Side-chain substitutions in a minibinder against a bacterial ChrR-like cupin

How can a helical binder grip a surface rich in glycine and proline? This site on a bacterial ChrR-like cupin domain-containing protein is mostly strands and loops, mixing exposed backbone with nonpolar patches and scattered charges.

Target sequence: MSDVNPPDLLCRTADMAWINFGPGIDYKVLRTSAETGVWTVIFSCAKGSSFPPHFHHGAGEYLLTKGVMDYRAGVAHAGDYGYEPLGVYHERTEFHEDSELLFTNHGPIAFINPDQSIAMILDWKYFADKAREQTRAAA

Starting minibinder, 71 residues: NRAENVTKEEQREAQRALERELEEIDRQKKRGLPEAEVKRKAEEAIEKYARYFPSDDAVMMLRFYAAWALA

Predicted starting complex, target first:
């Protein structure tokens, strides 16, 4: 009787396990879309952790729900929202406290080497595959 | 062999220790240590602490951090 309504998505994030991304950084995959290339995660970033230099090949937006994030636009605190434009380069993103953020990116993020070659790409498929791998490991 | 039950705090301690070793290697580089020796020492340091990280992706992130620290 609700067959004509598209299904909503509800993530019970308290029941989801963290996936390790790198030193001090974990995430939970909330949604990925092959059609649009959008991906949404929660990042958990320990005090003293950082993201290496990267380009946004799709605009990003976040809500910092906990902690302190120091980056190109300034210092964000819990409750702050930020929009990270298509094409922006972030040379430094550092966490001064244990932090958590809801993050959506509308396309890929490229981590780069010092010679500016692409080292790693985060996109909808990367996160979809990681979520799938986690489900199989838990089975 | 990656450790399966490493805590977040142990990972942070390993990262700080790696950072200290990379800082020392960078000092030696600036004083003329040959590039081949810089690479060797960096790889040894990364491998020493890689066991604290549960995935190939996390170890790749360590290499990215190291590459930028020594650039």
């Amino acid at each position: 009787m609700s067959d004509v309504n598209p299904p909503d998505l509800l993530c019970r994030t308290a029941d989801m396990a963290w996936i390790n991304f790198g030193p001090g950084i974990d995430y939970k995959v909330l949604r990925t879309s092959a059609e649009t290339g959008v991906w949404t995660v929660i990042f958990s970033c320990a005090k003293g952790s950082s993201f290496p230099p990267h380009f946004h090949h799709g605009a990003g937006e976040y809500l910092l729900t906990k902690g302190v994030m120091d980056y190109r636009a300034g210092v964000a605190h819990a409750g702050d929202y930020g929009y990270e434009p298509l094409g922006v380069y972030h040379e430094r993103t550092e966490f001064h406290e244990d932090s958590e953020l809801l993050f959506t990116n509308h396309g890929p993020i490229a981590f780069i080497n010092p010679d500016q070659s692409i080292a790693m790409i985060l996109d909808w498929k990367y996160f979809a595959d990681k979520a799938r791998e986690q489900t199989r490991a838990a089975a | 062999n990656r450790a399966e039950n490493v805590t977040k705090e142990e990972q942070r301690e390993a990262q700080r220790a790696l950072e200290r070793e990379l800082e020392e290697i960078d000092r030696q580089k600036k004083r003329g240590l040959p590039e081949a020796e810089v690479k060797r020492k960096a790889e040894e340091a990364i491998e020493k602490y890689a066991r604290y990280f549960p995935s190939d992706d996390a170890v790749m992130m360590l290499r990215f951090y190291a590459a930028w620290a020594l650039a």

All structures and outcomes here come from computation, not laboratory measurement. Each mutant is made from, and compared with, the best design so far, called the parent. Substitutions are always in the binder.

1. D57K would impair recognition of the target: true? True, predicted recognition is impaired, and the parent stays. In binder helix 3, Asp57 packs against and hydrogen-bonds to target Tyr126 and forms a salt bridge with target Lys130. The mutant cannot be placed reliably, so repulsion between the two lysines is only an inference.

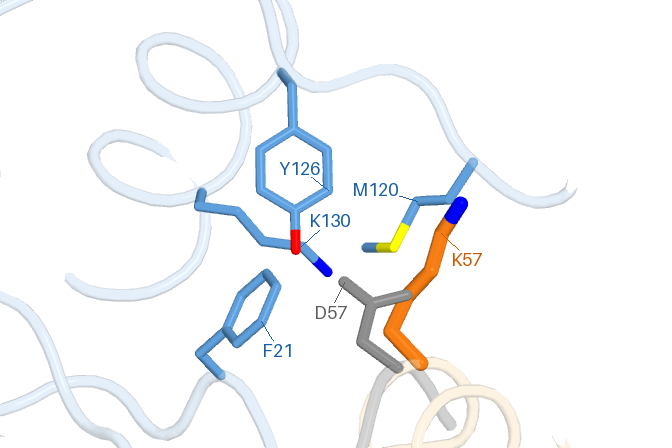
D57K, with the old side chain gray, the new one orange, and target Phe21, Met120, Tyr126 and Lys130 blue. The close-ups each come from a single predicted structure, whose polar contacts are dashed; a bond that most other predictions lack is treated as absent in the text.

2. What is the expected affinity change for R12V? An increase, making this mutant the parent. In binder helix 1, Arg12 rests on target Ala46, whereas valine meets target Gly48 and Ser49. The compact side chain may seat the helix better: binder Gln11 gains contacts with target Asn20 and Pro23, although binder Lys8 loses its salt bridge to target Asp26.

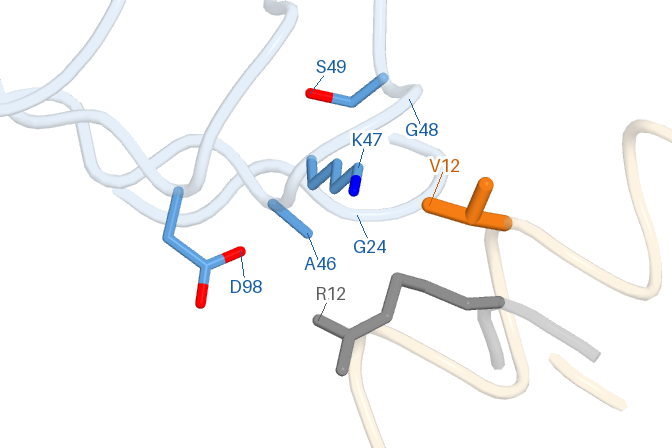
R12V beside target Ala46, Gly48 and Ser49.

3. Does the F53M/A58G mutant gain or lose affinity? It gains greatly in the prediction, and both substitutions carry forward. Binder loop residue 53 touches target Pro23 before and after. In helix 3, binder Ala58 lies against target Gly22, while glycine merely grazes target Asn20 through Pro23. Removing the methyl may ease a tight fit, but neither substitution is tested alone.

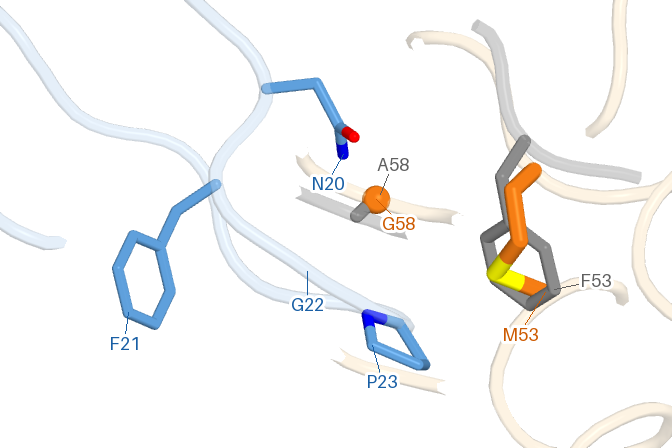
A58G and F53M beside target Asn20, Phe21, Gly22 and Pro23.

4. Could M60P cost the binder some grip? Yes, the modelled grip loosens, so methionine stays. Proline gives up packing with target Met120, and links from binder Glu19 to target Arg92 and binder Ser55 to target Asn20 also disappear. Lacking a backbone amide hydrogen, proline probably disturbs helix 3.

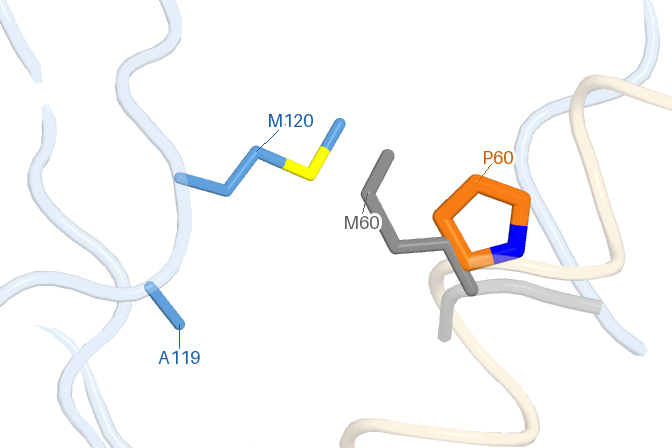
M60P beside target Ala119 and Met120.

5. Would G58Y, M60D and Y65F together make binding worse or better? Far worse, by prediction, and none is kept. Binder Tyr58 presses on target Gly22 and Pro23, the aspartate loses target Met120, and the phenylalanine lacks the hydroxyl that bonds to target Ser50's backbone. Crowding and lost contacts could both contribute.

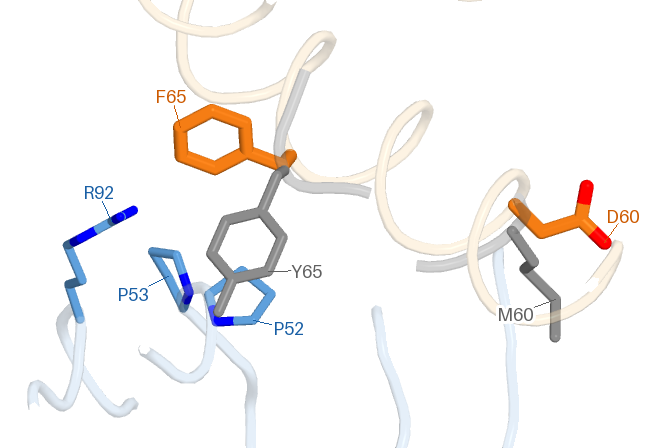
Y65F and M60D near target Pro52, Pro53 and Arg92, with the old binder overlaid on the new pose.

6. How do Q11N and G58H affect binding? Very unfavourably: computed binding suffers badly, and the parent stands. Binder Gln11 hydrogen-bonds to target Asn20 and the Gly24 backbone, but the shorter asparagine makes no lasting contact. Binder His58 bonds to target Asn20, yet its ring may wedge the partners apart, since binder Lys8 loses its bonds to target Ser44.

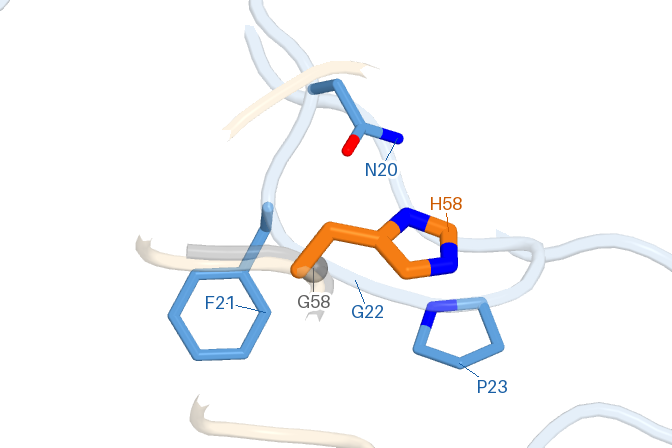
G58H beside target Asn20 through Pro23.

7. K8F with G58Y would impair recognition: true? True, predicted recognition falls steeply, and both are dropped. Phenylalanine's side chain cannot replace the hydrogen bonds from binder Lys8 to target Ser44, and tyrosine again adds bulk at binder position 58. The mutant's pose is uncertain, so these explanations are tentative.

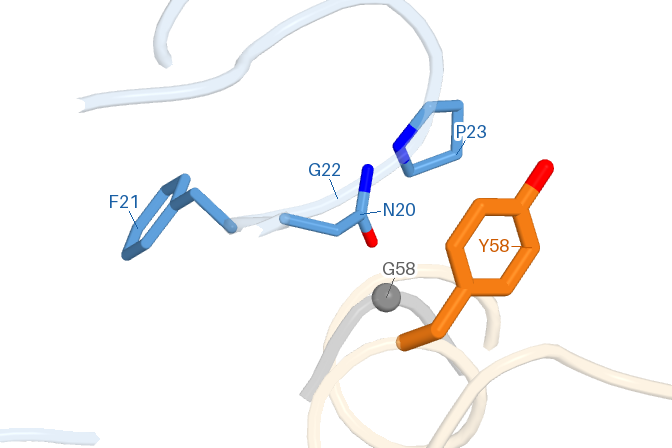
G58Y beside target Asn20 through Pro23.

8. What affinity change is expected for M61F? None to speak of, so methionine remains. In helix 3, binder Met61 touches target Phe21, Gly22 and Pro52. The ring trades target Gly22 for Phe111 and Met120, suggesting that either nonpolar side chain serves this patch.

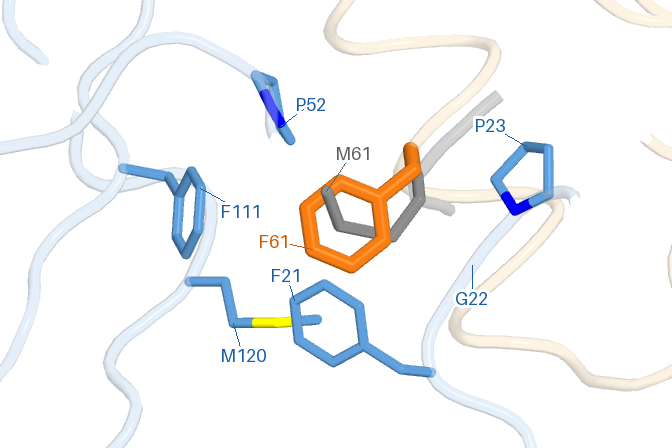
M61F among target Phe21, Gly22, Pro52, Phe111 and Met120.

9. Does the R16M/P54Q/M60L mutant gain or lose affinity? Neither; predicted affinity is about level, and the parent is retained. Binder Gln54 still touches target Asn20, and binder Leu60 preserves nonpolar contact with target Met120. Binder position 16 loses only a glancing contact with target Gly48. Gains elsewhere, including the salt bridge to target Asp26, bring no clear net benefit.

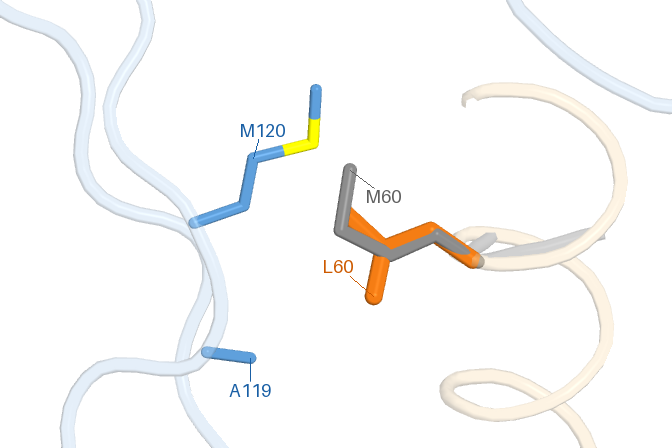
M60L beside target Ala119 and Met120.

10. Could Q11D with F64W weaken the grip? Yes, the modelled grip loosens sharply, and neither is adopted. Binder Asp11 loses the hydrogen bond to target Asn20. In helix 3, binder Trp64 keeps phenylalanine's contacts with target Pro52, Phe111, Ile112 and Ala119 and adds a bond to the Ile112 backbone. These contacts do not explain so large a loss.

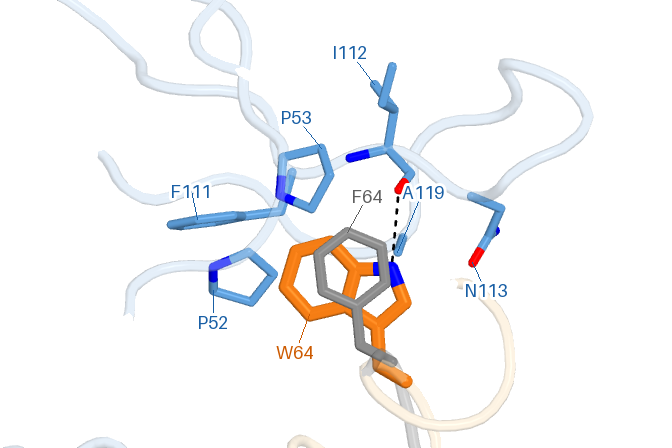
F64W among target Pro52, Phe111, Ile112 and Ala119.

11. Hypothetically, would M53V, F64W and W68A make binding worse or better? Much worse in the prediction, leaving the parent in place. Binder Val53 still meets target Pro23, while binder Trp64 exchanges target Ile112 for Met120. Binder Trp68 covers target Pro53 and Ile112 through Pro114 and bonds to the Ile112 backbone; alanine only brushes Pro114. That lost surface is a plausible cost, though not an isolated one.

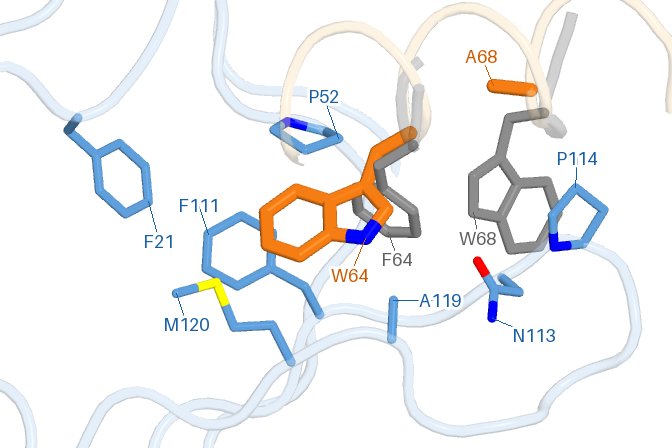
F64W and W68A near target Pro52, Phe111, Pro114 and Met120.

12. What effect do K8T and R16E have? An unfavourable one: predicted binding suffers, and both are discarded. Binder Lys8 lies against target Gly24 and Ala46 and bonds to Ser44, whereas threonine scarcely reaches that surface. Binder residue 16 skims target Gly48 either way. The contacts point to the lost lysine, though the charge reversal may also matter.

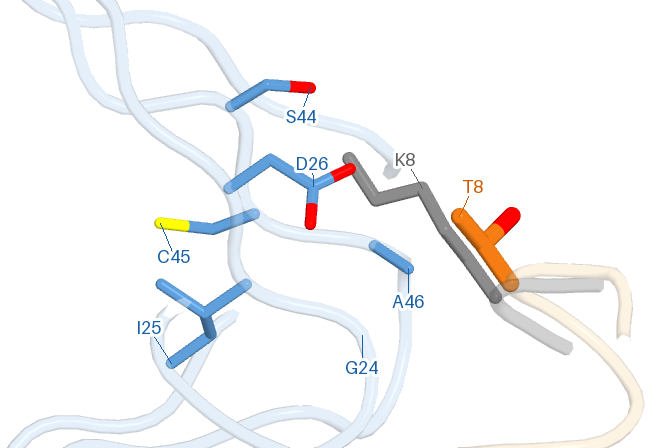
K8T beside target Gly24, Asp26, Ser44 and Ala46.

13. P54K would impair recognition: true? True, computed recognition declines, so proline stays. Both residues touch target Asn20, and the contacts leave the result unexplained. Proline may steady this binder loop, but glutamine is tolerated in mutant 9, so lysine's charge is another possibility.

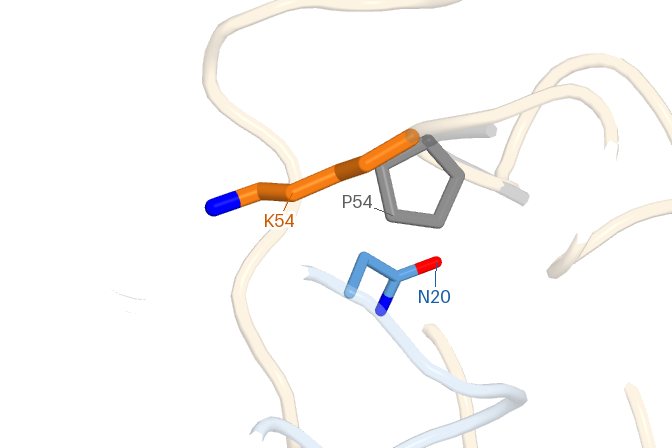
P54K beside target Asn20.

14. What is the expected affinity change for G58Y alone? A large decrease, and glycine is kept. Tyrosine meets target Gly22 and Pro23, but binder Met53 loses its packing with target Pro23, as binder Ser55 does with target Asn20. The ring apparently props the neighbouring loop away, which could suffice to explain mutants 5 and 7.

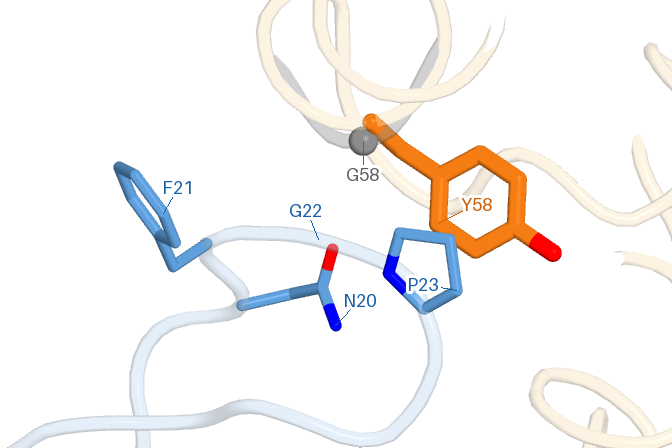
G58Y with target Asn20, Phe21, Gly22 and Pro23.

15. Does the R16H/M60Q/F64I mutant gain or lose affinity? It gains predicted affinity and becomes the parent. Binder His16 hydrogen-bonds to the backbone of target Gly48, and binder Gln60 to that of target Ala119 while still touching Met120. The smaller binder Ile64 keeps target Pro52 and Ala119 but releases Phe111 and Ile112. Satisfying exposed backbone may help, although no single substitution can take the credit.

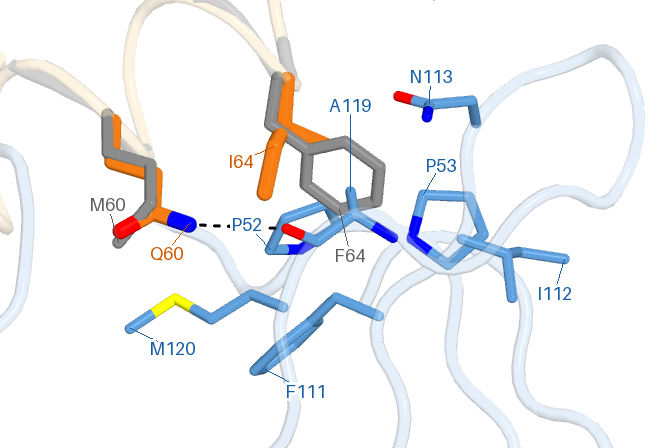
F64I and M60Q among target Pro52, Phe111, Ala119 and Met120.

16. Could G58A, M61H and Y65I cost some grip? No, the modelled grip stays about as before, and the parent is unchanged. Binder Ile65 gives up tyrosine's contacts, including its bond to the backbone of target Ser50, but binder His61 now bonds to that backbone. Binder Ala58 makes a main-chain hydrogen bond with target Phe21. The gains may offset the losses.

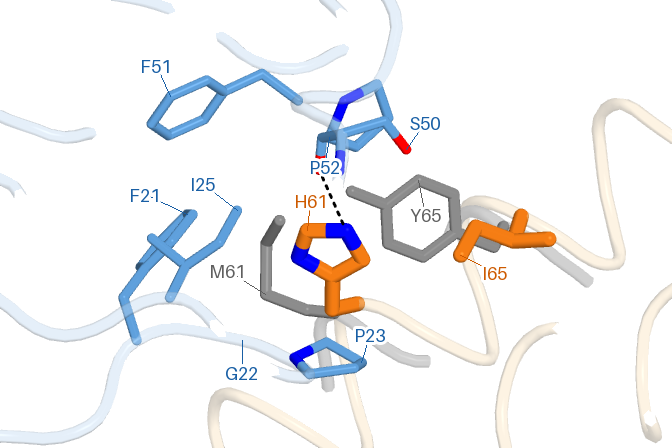
M61H and Y65I near target Gly22, Pro23, Ser50 and Pro52.

17. Would Q11N, S55N and I64Y make binding worse or better? Far worse, as computed, so none is retained. Binder Asn11 keeps glutamine's contacts, while binder Asn55 bonds to target Asn20's backbone but loses serine's packing there. Binder Tyr64 adds bonds to the backbone of target Pro53 and Ile112, yet binder Trp68 stops packing against Ile112. The two rings may compete for space, though the cause is not isolated.

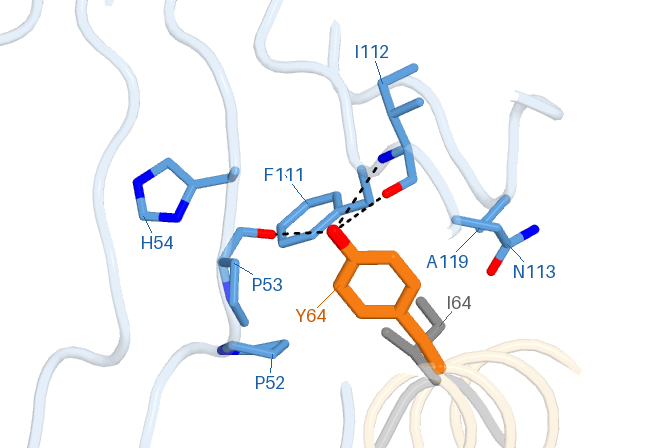
I64Y among target Pro52, Pro53, Phe111 and Ile112.

The best design is mutant 15, which carries R12V, R16H, F53M, A58G, M60Q and F64I. Its interface is confidently modelled, and it is predicted to bind far better than the start.

Its sequence: NRAENVTKEEQVEAQHALERELEEIDRQKKRGLPEAEVKRKAEEAIEKYARYMPSDDGVQMLRIYAAWALA

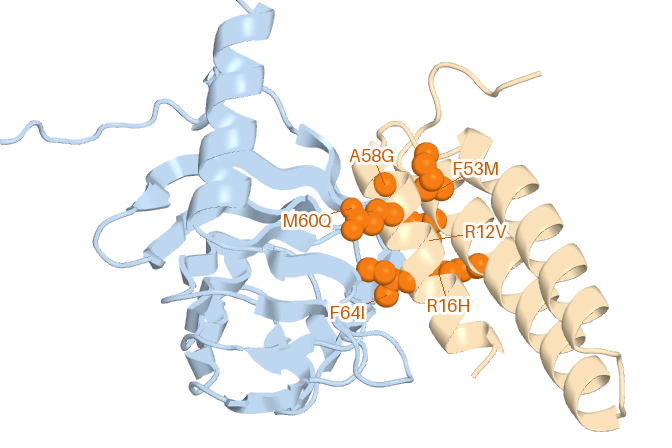
The final complex, with the target pale blue, the binder pale orange, and side chains that differ from the start as orange spheres.

What does this target want from a binder? In helix 1, the predictions favour Lys8 reaching target Ser44 and Asp26, Gln11 bonding to target Gly24's backbone, and a compact Val12 against target Gly48 and Ser49. In the binder loop, they favour keeping Met53 by target Pro23, and Pro54 and Ser55 by target Asn20.

In helix 3, they favour an acidic Asp57 facing target Lys130, a tiny residue at 58, and the broad ring of Trp68 over target Ile112 through Pro114. Binder position 61 accepts methionine or phenylalanine, with Tyr65 bonding to target Ser50, a role that histidine at 61 may take over. Binder His16, Gln60 and Ile64 are favoured as a set, pairing bonds to the target's backbone with modest nonpolar bulk.

The predictions argue against rings at binder position 58, lysine at 54 or 57, and proline at 60. Tryptophan or tyrosine at 64 and shorter side chains at 8, 11 or 68 also fare poorly, though only tested alongside other substitutions. A larger side chain's extra contacts must be weighed against those its neighbours lose.